Editing an antibody Fv against a HigA family antidote protein

The surface this antibody covers on its target, an addiction module antidote protein of the HigA family, combines an aromatic N-terminal stretch, a helix lined with acidic side chains, and a neighbouring hydrophobic patch. Every structure and outcome here is an in silico prediction, based on a modelled interface and not on measurement.

Here is the target: MTDFTTFETPAPHPGEHLREDYLPDYGLTAGALARAMGLKDRTRIERLIREKQPVTADTALRLARVFGTSADFWINLQTTHDLSKAAIAARDDLAKIQPLAPR

And here is the starting Fv: VH: QVQLKQSGPGLVQPSQSLSITCTVSGFSLRRYVVHWVRQSPGKGLEWLGLIFQILLFNYSPAFISRLSISEDNSKSQVFFKMNSLQADDTAIYFCARGQHKFGKGAMEYWGQGTSVTVSS VL: DIVMTQSQKFMSTTVGDRVSITCKASQNIGGPVAWYQQKPGQSPKLLIYSASKRETGVPDRFTGSGSGTDFTLTISNMQSEDLADYFCQQSSPSFTNTFGGGTKLEIK

The two are predicted to dock like this:
């Protein structure tokens, strides 16, 4: 397991992959993807590609159906982004935390 | 220029672990998948597993119980570890770059290979 | 998992010939098939991805075709440098990959 406190920049948000890779490669707009996912409107997808919302479990399940991935693919992209971002932001504070003595 | 450079031991004792490091240059591990594949005269090319962005790893069912793939993005390195090696694990082991998107999962660039012999 | 079968382990050919190497998937996979060339002592080299798209720098004489379960790599106007092992590969949507057993081209 990689120590997330060694990251210099956050891992990409899942929205970056969606915006830069998936939408262009499939010729989809945010609205078209929202319709393919069975969403009422495009707001969720627009916020996701602007990286203003995380991938939730519901979103991961819907993306997986549309793109033929597993749902945990999208969840794990989000988790790696969140951990790397938090580790960078808290690096000095985390370094002060001492492990408990072994029993 | 995209390059994958492999290092690791060529001779391993039975029941011991194999460790190989794949050092990449010319691309970011943040954007590309790294696959591991081995090749033996009797079994041909066998896909072993992949890693993408640290926590996205998948292993072939045949190897899942003894395989570990990890990465250190700050060093541009991917680490392959396989436990409990036996004689039929003798093979050339490769790392290779791919994309995670459907239809683009081909392995575009390969490392030079690491020849591994499991001796008695 | 998807099994990829290359039923011809060896094929004899002559420079200038047209050669077709086949690969059959154990179930309908659509089109995510790649083809690789491997010469002795070398790493595999990507020739074809997405069943029919040629990788950059690959000569026009290499063509990929097929869909569903049946895929073909065709080499027109066979050259001596094309004598090699050829492997097909399938990518699963769930990140599982499988390779065919390979086909070795030999001189007649």
């Amino acid at each position: 397991m990689t120590d997330f406190t060694t990251f210099e920049t956050p891992a990409p948000h899942p929205g970056e992959h969606l915006r830069e890779d998936y939408l262009p490669d499939y010729g989809l707009t945010a609205g078209a993807l929202a319709r393919a996912m069975g969403l009422k409107d495009r707001t969720r997808i627009e916020r996701l590609i602007r990286e203003k919302q995380p991938v939730t479990a519901d979103t991961a399940l819907r993306l997986a159906r549309v793109f033929g991935t597993s749902a945990d693919f999208w969840i794990n992209l989000q988790t790696t982004h969140d951990l790397s971002k938090a580790a960078i932001a808290a690096r000095d504070d985390l370094a002060k935390i001492q492990p408990l003595a072994p029993r | 220029q995209v390059q994958l450079k492999q290092s690791g031991p060529g001779l391993v004792q039975p029941s011991q672990s194999l460790s190989i490091t794949c050092t990449v240059s010319g691309f970011s591990l943040r954007r590309y998948v790294v696959h591991w594949v081995r090749q033996s005269p009797g079994k041909g090319l066998e896909w072993l597993g992949l890693i993408f962005q640290i926590l996205l790893f998948n292993y072939s069912p045949a190897f899942i119980s003894r395989l570990s793939i990890s990465e250190d993005n700050s060093k541009s390195q991917v680490f392959f570890k396989m436990n409990s090696l036996q004689a039929d694990d003798t093979a050339i082991y490769f790392c290779a770059r791919g994309q995670h998107k459907f239809g683009k999962g081909a392995m575009e660039y390969w490392g030079q290979g690491t020849s591994v012999t499991v001796s008695s | 998992d998807i099994v990829m079968t290359q039923s011809q382990k060896f094929m004899s050919t002559t420079v200038g010939d047209r050669v077709s190497i086949t690969c059959k998937a154990s179930q309908n996979i659509g089109g995510p098939v790649a083809w690789y060339q491997q010469k002795p002592g070398q790493s595999p080299k990507l020739l074809i991805y997405s069943a029919s798209k040629r990788e950059t720098g690959v000569p026009d004489r290499f063509t990929g075709s097929g869909s569903g379960t049946d895929f073909t790599l065709t080499i027109s106007n066979m050259q001596s440098e094309d004598l090699a092992d050829y492997f097909c590969q399938q990518s699963s949507p769930s990140f599982t990959n499988t390779f065919g057993g390979g086909t070795k081209l030999e001189i007649k």

Numbering runs sequentially along each chain. Binder residues carry a VH or VL label, and unlabelled residues belong to the target. Each step is compared with the parent sequence, the best design so far.

We begin with VH Q99Y, which is predicted to impair binding. VH Gln99, in CDR-H3, has no stable contact to lose, and the variant cannot be placed reliably on the target, so the contacts offer no explanation.

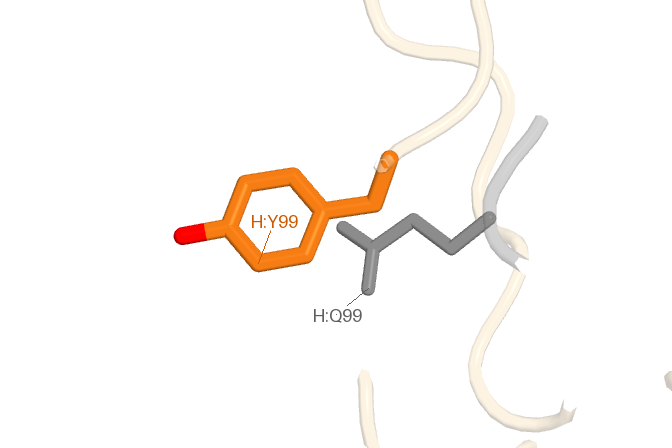
VH Q99Y, with the old side chain gray and the new one orange; target residues, blue in these close-ups, are too distant to appear. In every panel, a dashed line is a polar contact in that particular model; the text follows the consensus of the predictions, so the two can differ.

Next, VH I54G with VH N58E, both in CDR-H2, is expected to hurt. VH Ile54 rests against Thr2 and Phe7, while VH Asn58 has no regular partner. Glycine may give up useful hydrophobic contact, but the variant's placement is too uncertain to tell.

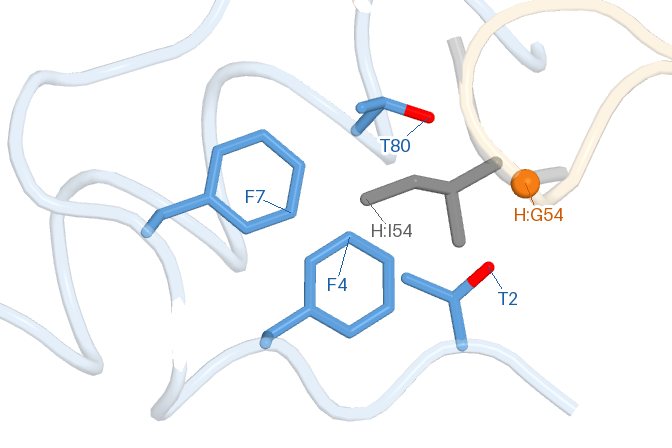
VH I54G beside Thr2, Phe4, Phe7 and Thr80.

Pairing VH G103P with VL P93N gives what is expected to be a weaker binder. VH Gly103 makes no lasting contact, whereas VL Pro93, in CDR-L3, lies against Gly68. Again no trustworthy complex emerges, and we cannot separate the edits.

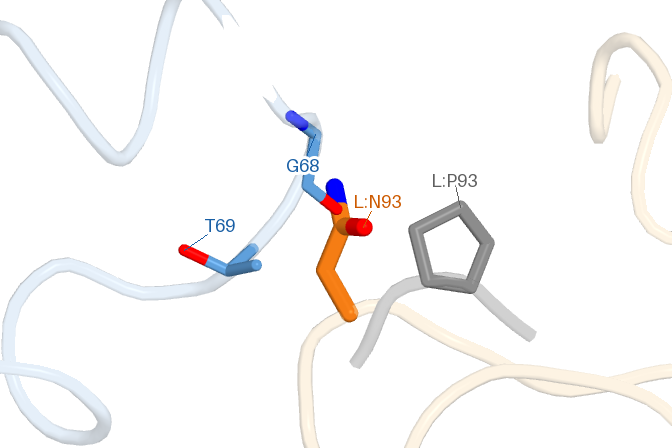
VL P93N near Gly68 and Thr69.

VH H100K with VH F102R is predicted to impair binding. In the parent sequence, VH His100 hydrogen-bonds to Tyr22 and touches Phe73, and VH Phe102 grazes Tyr26 and Phe67. Adding positive charges among these rings may be costly, though the new arrangement is unresolved.

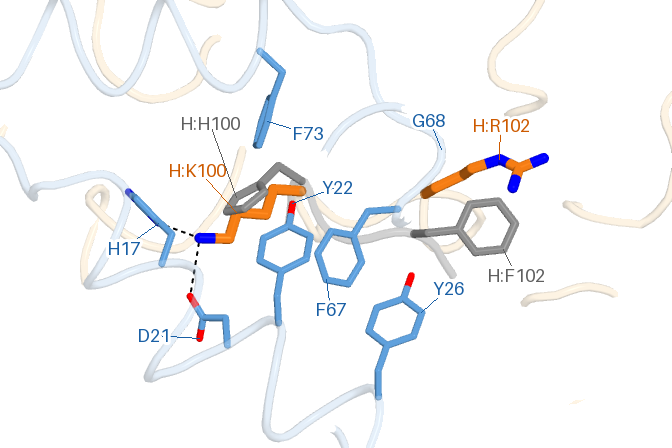
VH H100K and F102R with target residues including Asp21, Tyr22, Tyr26 and Phe73.

Now VH R30L joins VH H100K, and the pair is predicted to improve binding. In CDR-H1, VH Leu30 trades the arginine's hydrogen bond to Thr9 for nonpolar contact with Phe7 and Ala11. VH Lys100 leaves the aromatic rings for a salt bridge with Glu20, while VH Arg31 loses its bridge to Asp21. Both new side chains suit their surroundings, so either could be responsible. This becomes the parent sequence.

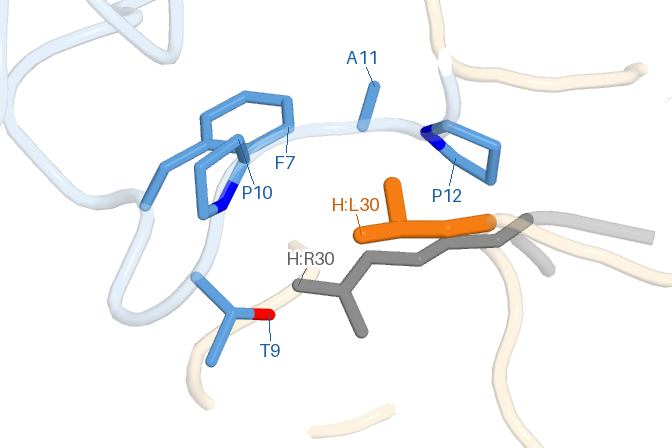
VH R30L beside Phe7, Thr9, Ala11 and Pro12.

The combination of VH L56V, Q99Y and G103P is expected to help. VH Val56 keeps the leucine's contacts with Phe73, Asn76 and Leu77, and VH Tyr99 still lacks a steady partner. VH Pro103 now leans on Tyr22 and may stiffen the loop, while VH Gln53 gains hydrogen bonds to the target backbone. We keep all three edits. Q99Y hurt on its own earlier, so either its effect depends on context or its companions outweigh it.

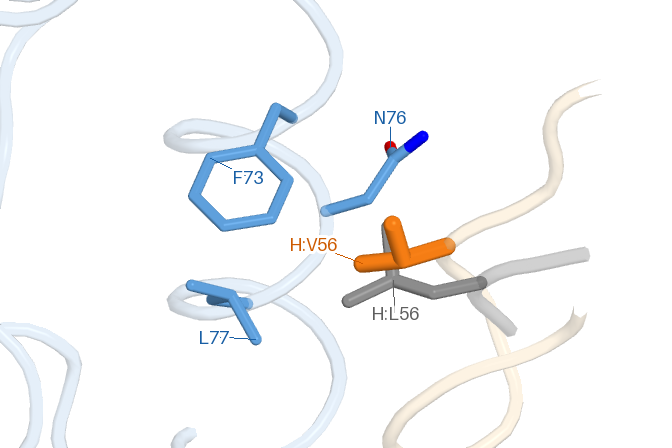
VH L56V against Phe73, Asn76 and Leu77.

With VH I54P and VH F102I, we get an expected stronger binder. VH Pro54 lets go of Thr80 but holds Thr2 and Phe7, and neighbouring VH Leu55 gains Phe4. Unlike glycine, proline offers a nonpolar ring and a constrained backbone. VH Ile102 stays on Phe73 and replaces packing against Tyr22 with a hydrogen bond from its backbone. Although VH Gln53 loses hydrogen bonds, the pair carries forward.

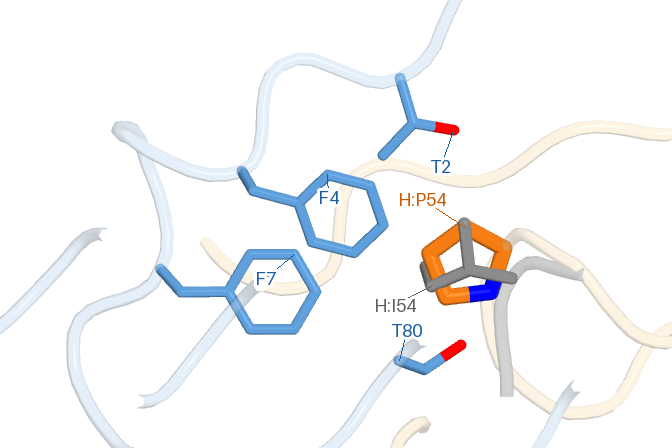
VH I54P beside Thr2, Phe4, Phe7 and Thr80.

VH L30I, R31H and P103W together are expected to hurt. VH Ile30 keeps Phe7 but loses Ala11, and VH His31 keeps Pro12 but loses the arginine's salt bridge to Glu16. VH Trp103 spreads beyond Tyr22 to Asp25 and Tyr26, which apparently does not make up for the losses. The parent sequence stands.

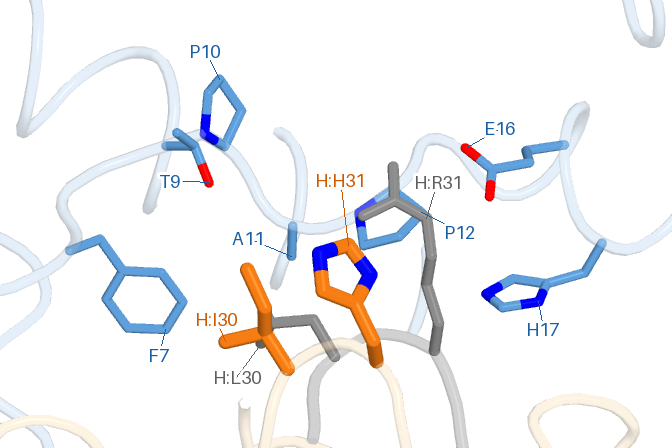
VH L30I and R31H near Phe7, Ala11, Pro12 and Glu16.

Then come VH L55T, VH K100S and VL F95M, predicted to impair binding severely. VH Thr55 makes hydrogen bonds with Asn76 and Thr80 but gives up the leucine's hold on Phe4 and Thr79. VH Ser100 hydrogen-bonds to Asp21, which the lysine lay against, and VL Met95 retains Phe73 but loses Thr69. The new polar contacts seem a poor exchange for lost packing.

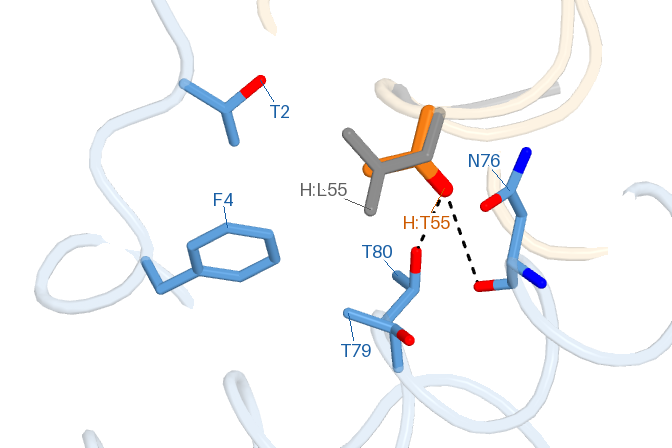
VH L55T among Phe4, Asn76, Thr79 and Thr80.

VH K101D with VH I102R is expected to be a much weaker binder. VH Lys101 had a salt bridge with Asp25, whereas the aspartate only brushes His17 and Asp21, plausibly repelled by the acidic helix. VH Arg102 takes over the bridge, but abandons Phe73 and the backbone hydrogen bond to Tyr22.

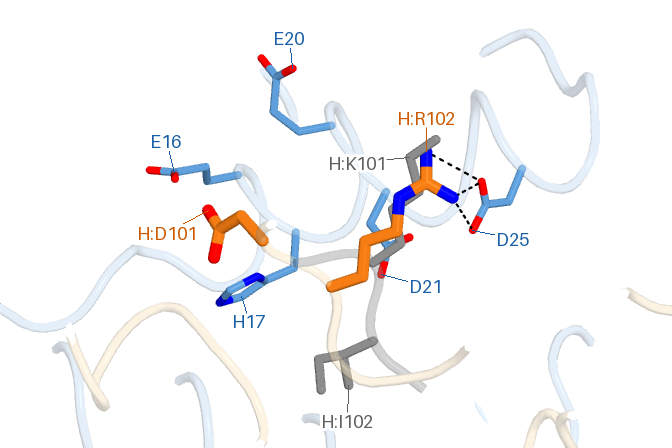
VH K101D and I102R near Glu20, Asp21 and Asp25, with the old binder laid onto the new pose.

In the light chain, VL P93R plus VL F95Y is predicted to impair binding. VL Arg93 only skims Gly68, where proline sat snugly, and VL Tyr95 keeps Thr69 but loses Phe73. This edge may prefer nonpolar side chains, though VH Lys101 also loses its salt bridge to Asp25.

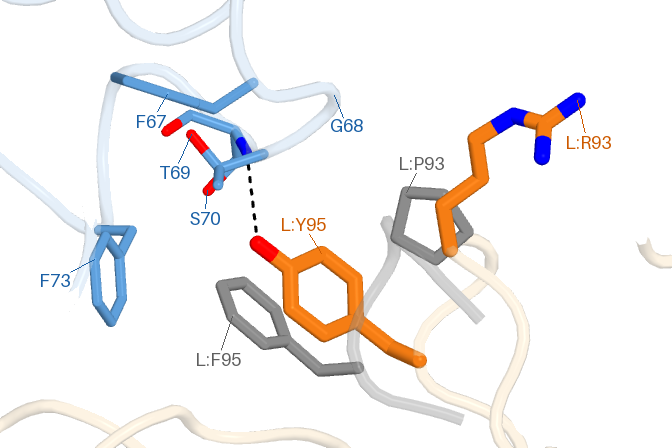
VL P93R and F95Y beside Gly68, Thr69 and Phe73.

VH Q53Y, VH K100H and VL S94Q are expected to hurt badly. VH Tyr53 reaches beyond Thr80 to Ala11, Pro12, His17 and Leu77, and VL Gln94 hydrogen-bonds to Tyr26 and the Phe67 backbone, where serine hardly met the target. But the whole antibody shifts, VH His100 loses Asp21, and VH Arg31 leaves Pro12 and Glu16. The larger side chains may win local contacts at the expense of the overall fit.

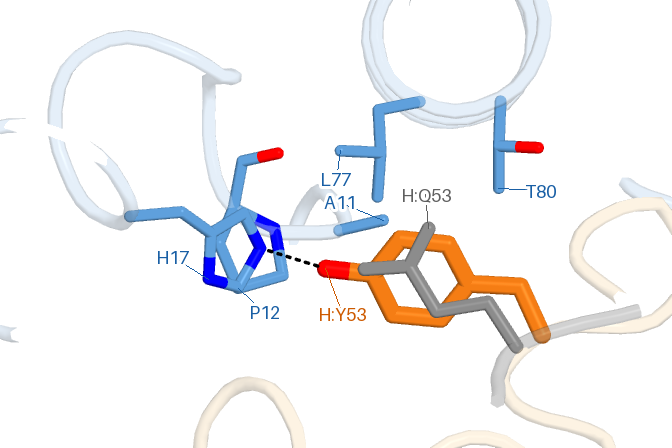
VH Q53Y among Ala11, Pro12, His17, Leu77 and Thr80.

VH K100Y with VH K104L is predicted to leave binding about the same. VH Tyr100 makes only glancing contact with Asp21, where lysine sat closer, and VH Leu104 stays peripheral near Tyr26. Neither lysine has a salt bridge in the parent sequence, which may explain the tolerance. We keep both lysines.

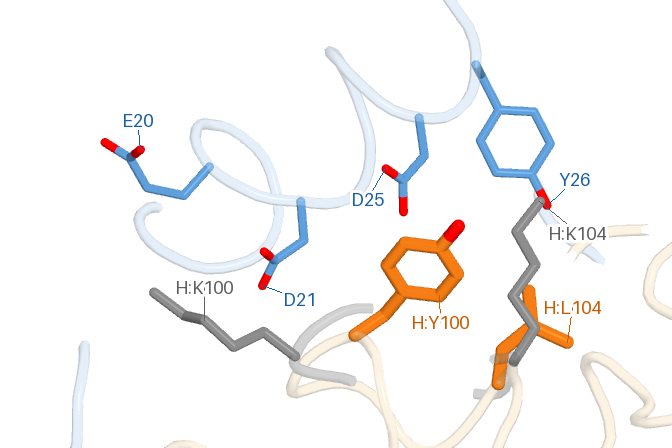
VH K100Y and K104L near Glu20, Asp21, Asp25 and Tyr26.

VH K101T, on its own, is predicted to improve binding. Threonine replaces the salt bridge to Asp25 with a hydrogen bond, keeps Asp21, and adds contact with Tyr22 and Tyr26. VH Lys104 also settles against Asp25. A short, neutral side chain with hydroxyl and methyl groups seems to suit this mix of acids and rings. It enters the parent sequence.

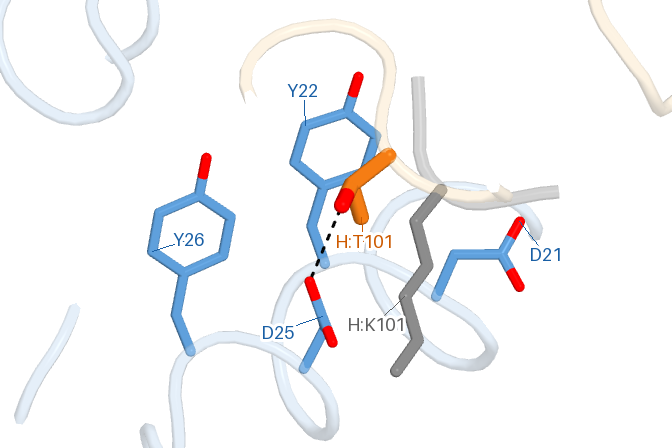
VH K101T among Asp21, Tyr22, Asp25 and Tyr26.

VH R31T with VL S94D is expected to hurt. VH Thr31 loses the Glu16 salt bridge and scarcely reaches Pro12, while VL Asp94 remains as marginal near Gly68 as serine was. Losing the arginine looks the likelier cause, though it is not isolated.

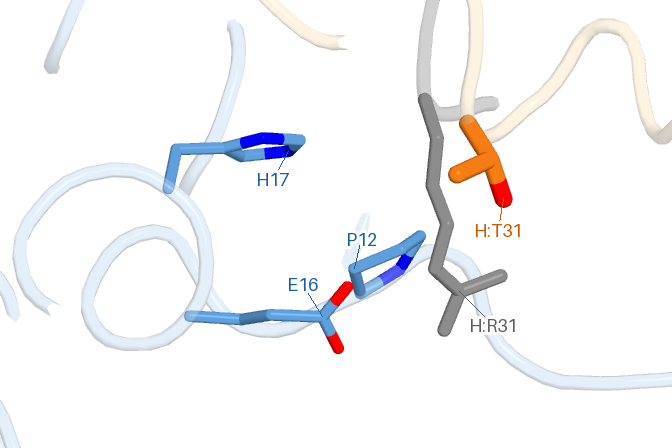
VH R31T near Pro12, Glu16 and His17.

The best design overall therefore carries VH R30L, I54P, L56V, Q99Y, H100K, K101T, F102I and G103P, with VL unchanged. It has a confidently modelled interface and is expected to be a far stronger binder than the starting Fv.

Its sequence is: VH: QVQLKQSGPGLVQPSQSLSITCTVSGFSLLRYVVHWVRQSPGKGLEWLGLIFQPLVFNYSPAFISRLSISEDNSKSQVFFKMNSLQADDTAIYFCARGYKTIPKGAMEYWGQGTSVTVSS VL: DIVMTQSQKFMSTTVGDRVSITCKASQNIGGPVAWYQQKPGQSPKLLIYSASKRETGVPDRFTGSGSGTDFTLTISNMQSEDLADYFCQQSSPSFTNTFGGGTKLEIK

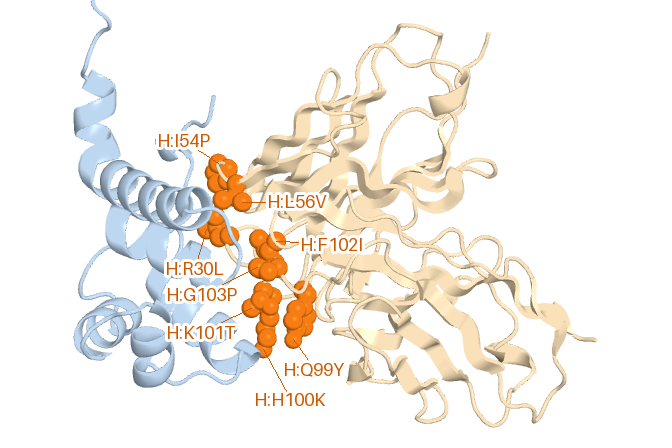
The final complex, with the target pale blue, the binder pale orange and the side chains that differ from the start as orange spheres.

So what does this target want? The predictions favor nonpolar side chains at VH 30, 54 and 55, covering Phe4, Phe7 and Ala11. They favor hydrophobic cover for Phe73 from VH Phe52, VH Val56, VH Ile102 and VL Phe95, with prolines at VH 103 against Tyr22 and VL 93 against Gly68. Along the acidic helix, they favor VH Arg31 pairing with Glu16 and a compact, neutral hydrogen-bonding residue at VH 101. In the final model, VH Tyr99 and VH Lys104 join that threonine around Asp25.

They disfavor, with the caution that these edits came in combinations, an acid at VH 101, arginine at VH 102, a small polar residue at VH 55, losing VH Arg31, and added bulk at VH 53 and VL 94 that accompanies a shift of the whole antibody.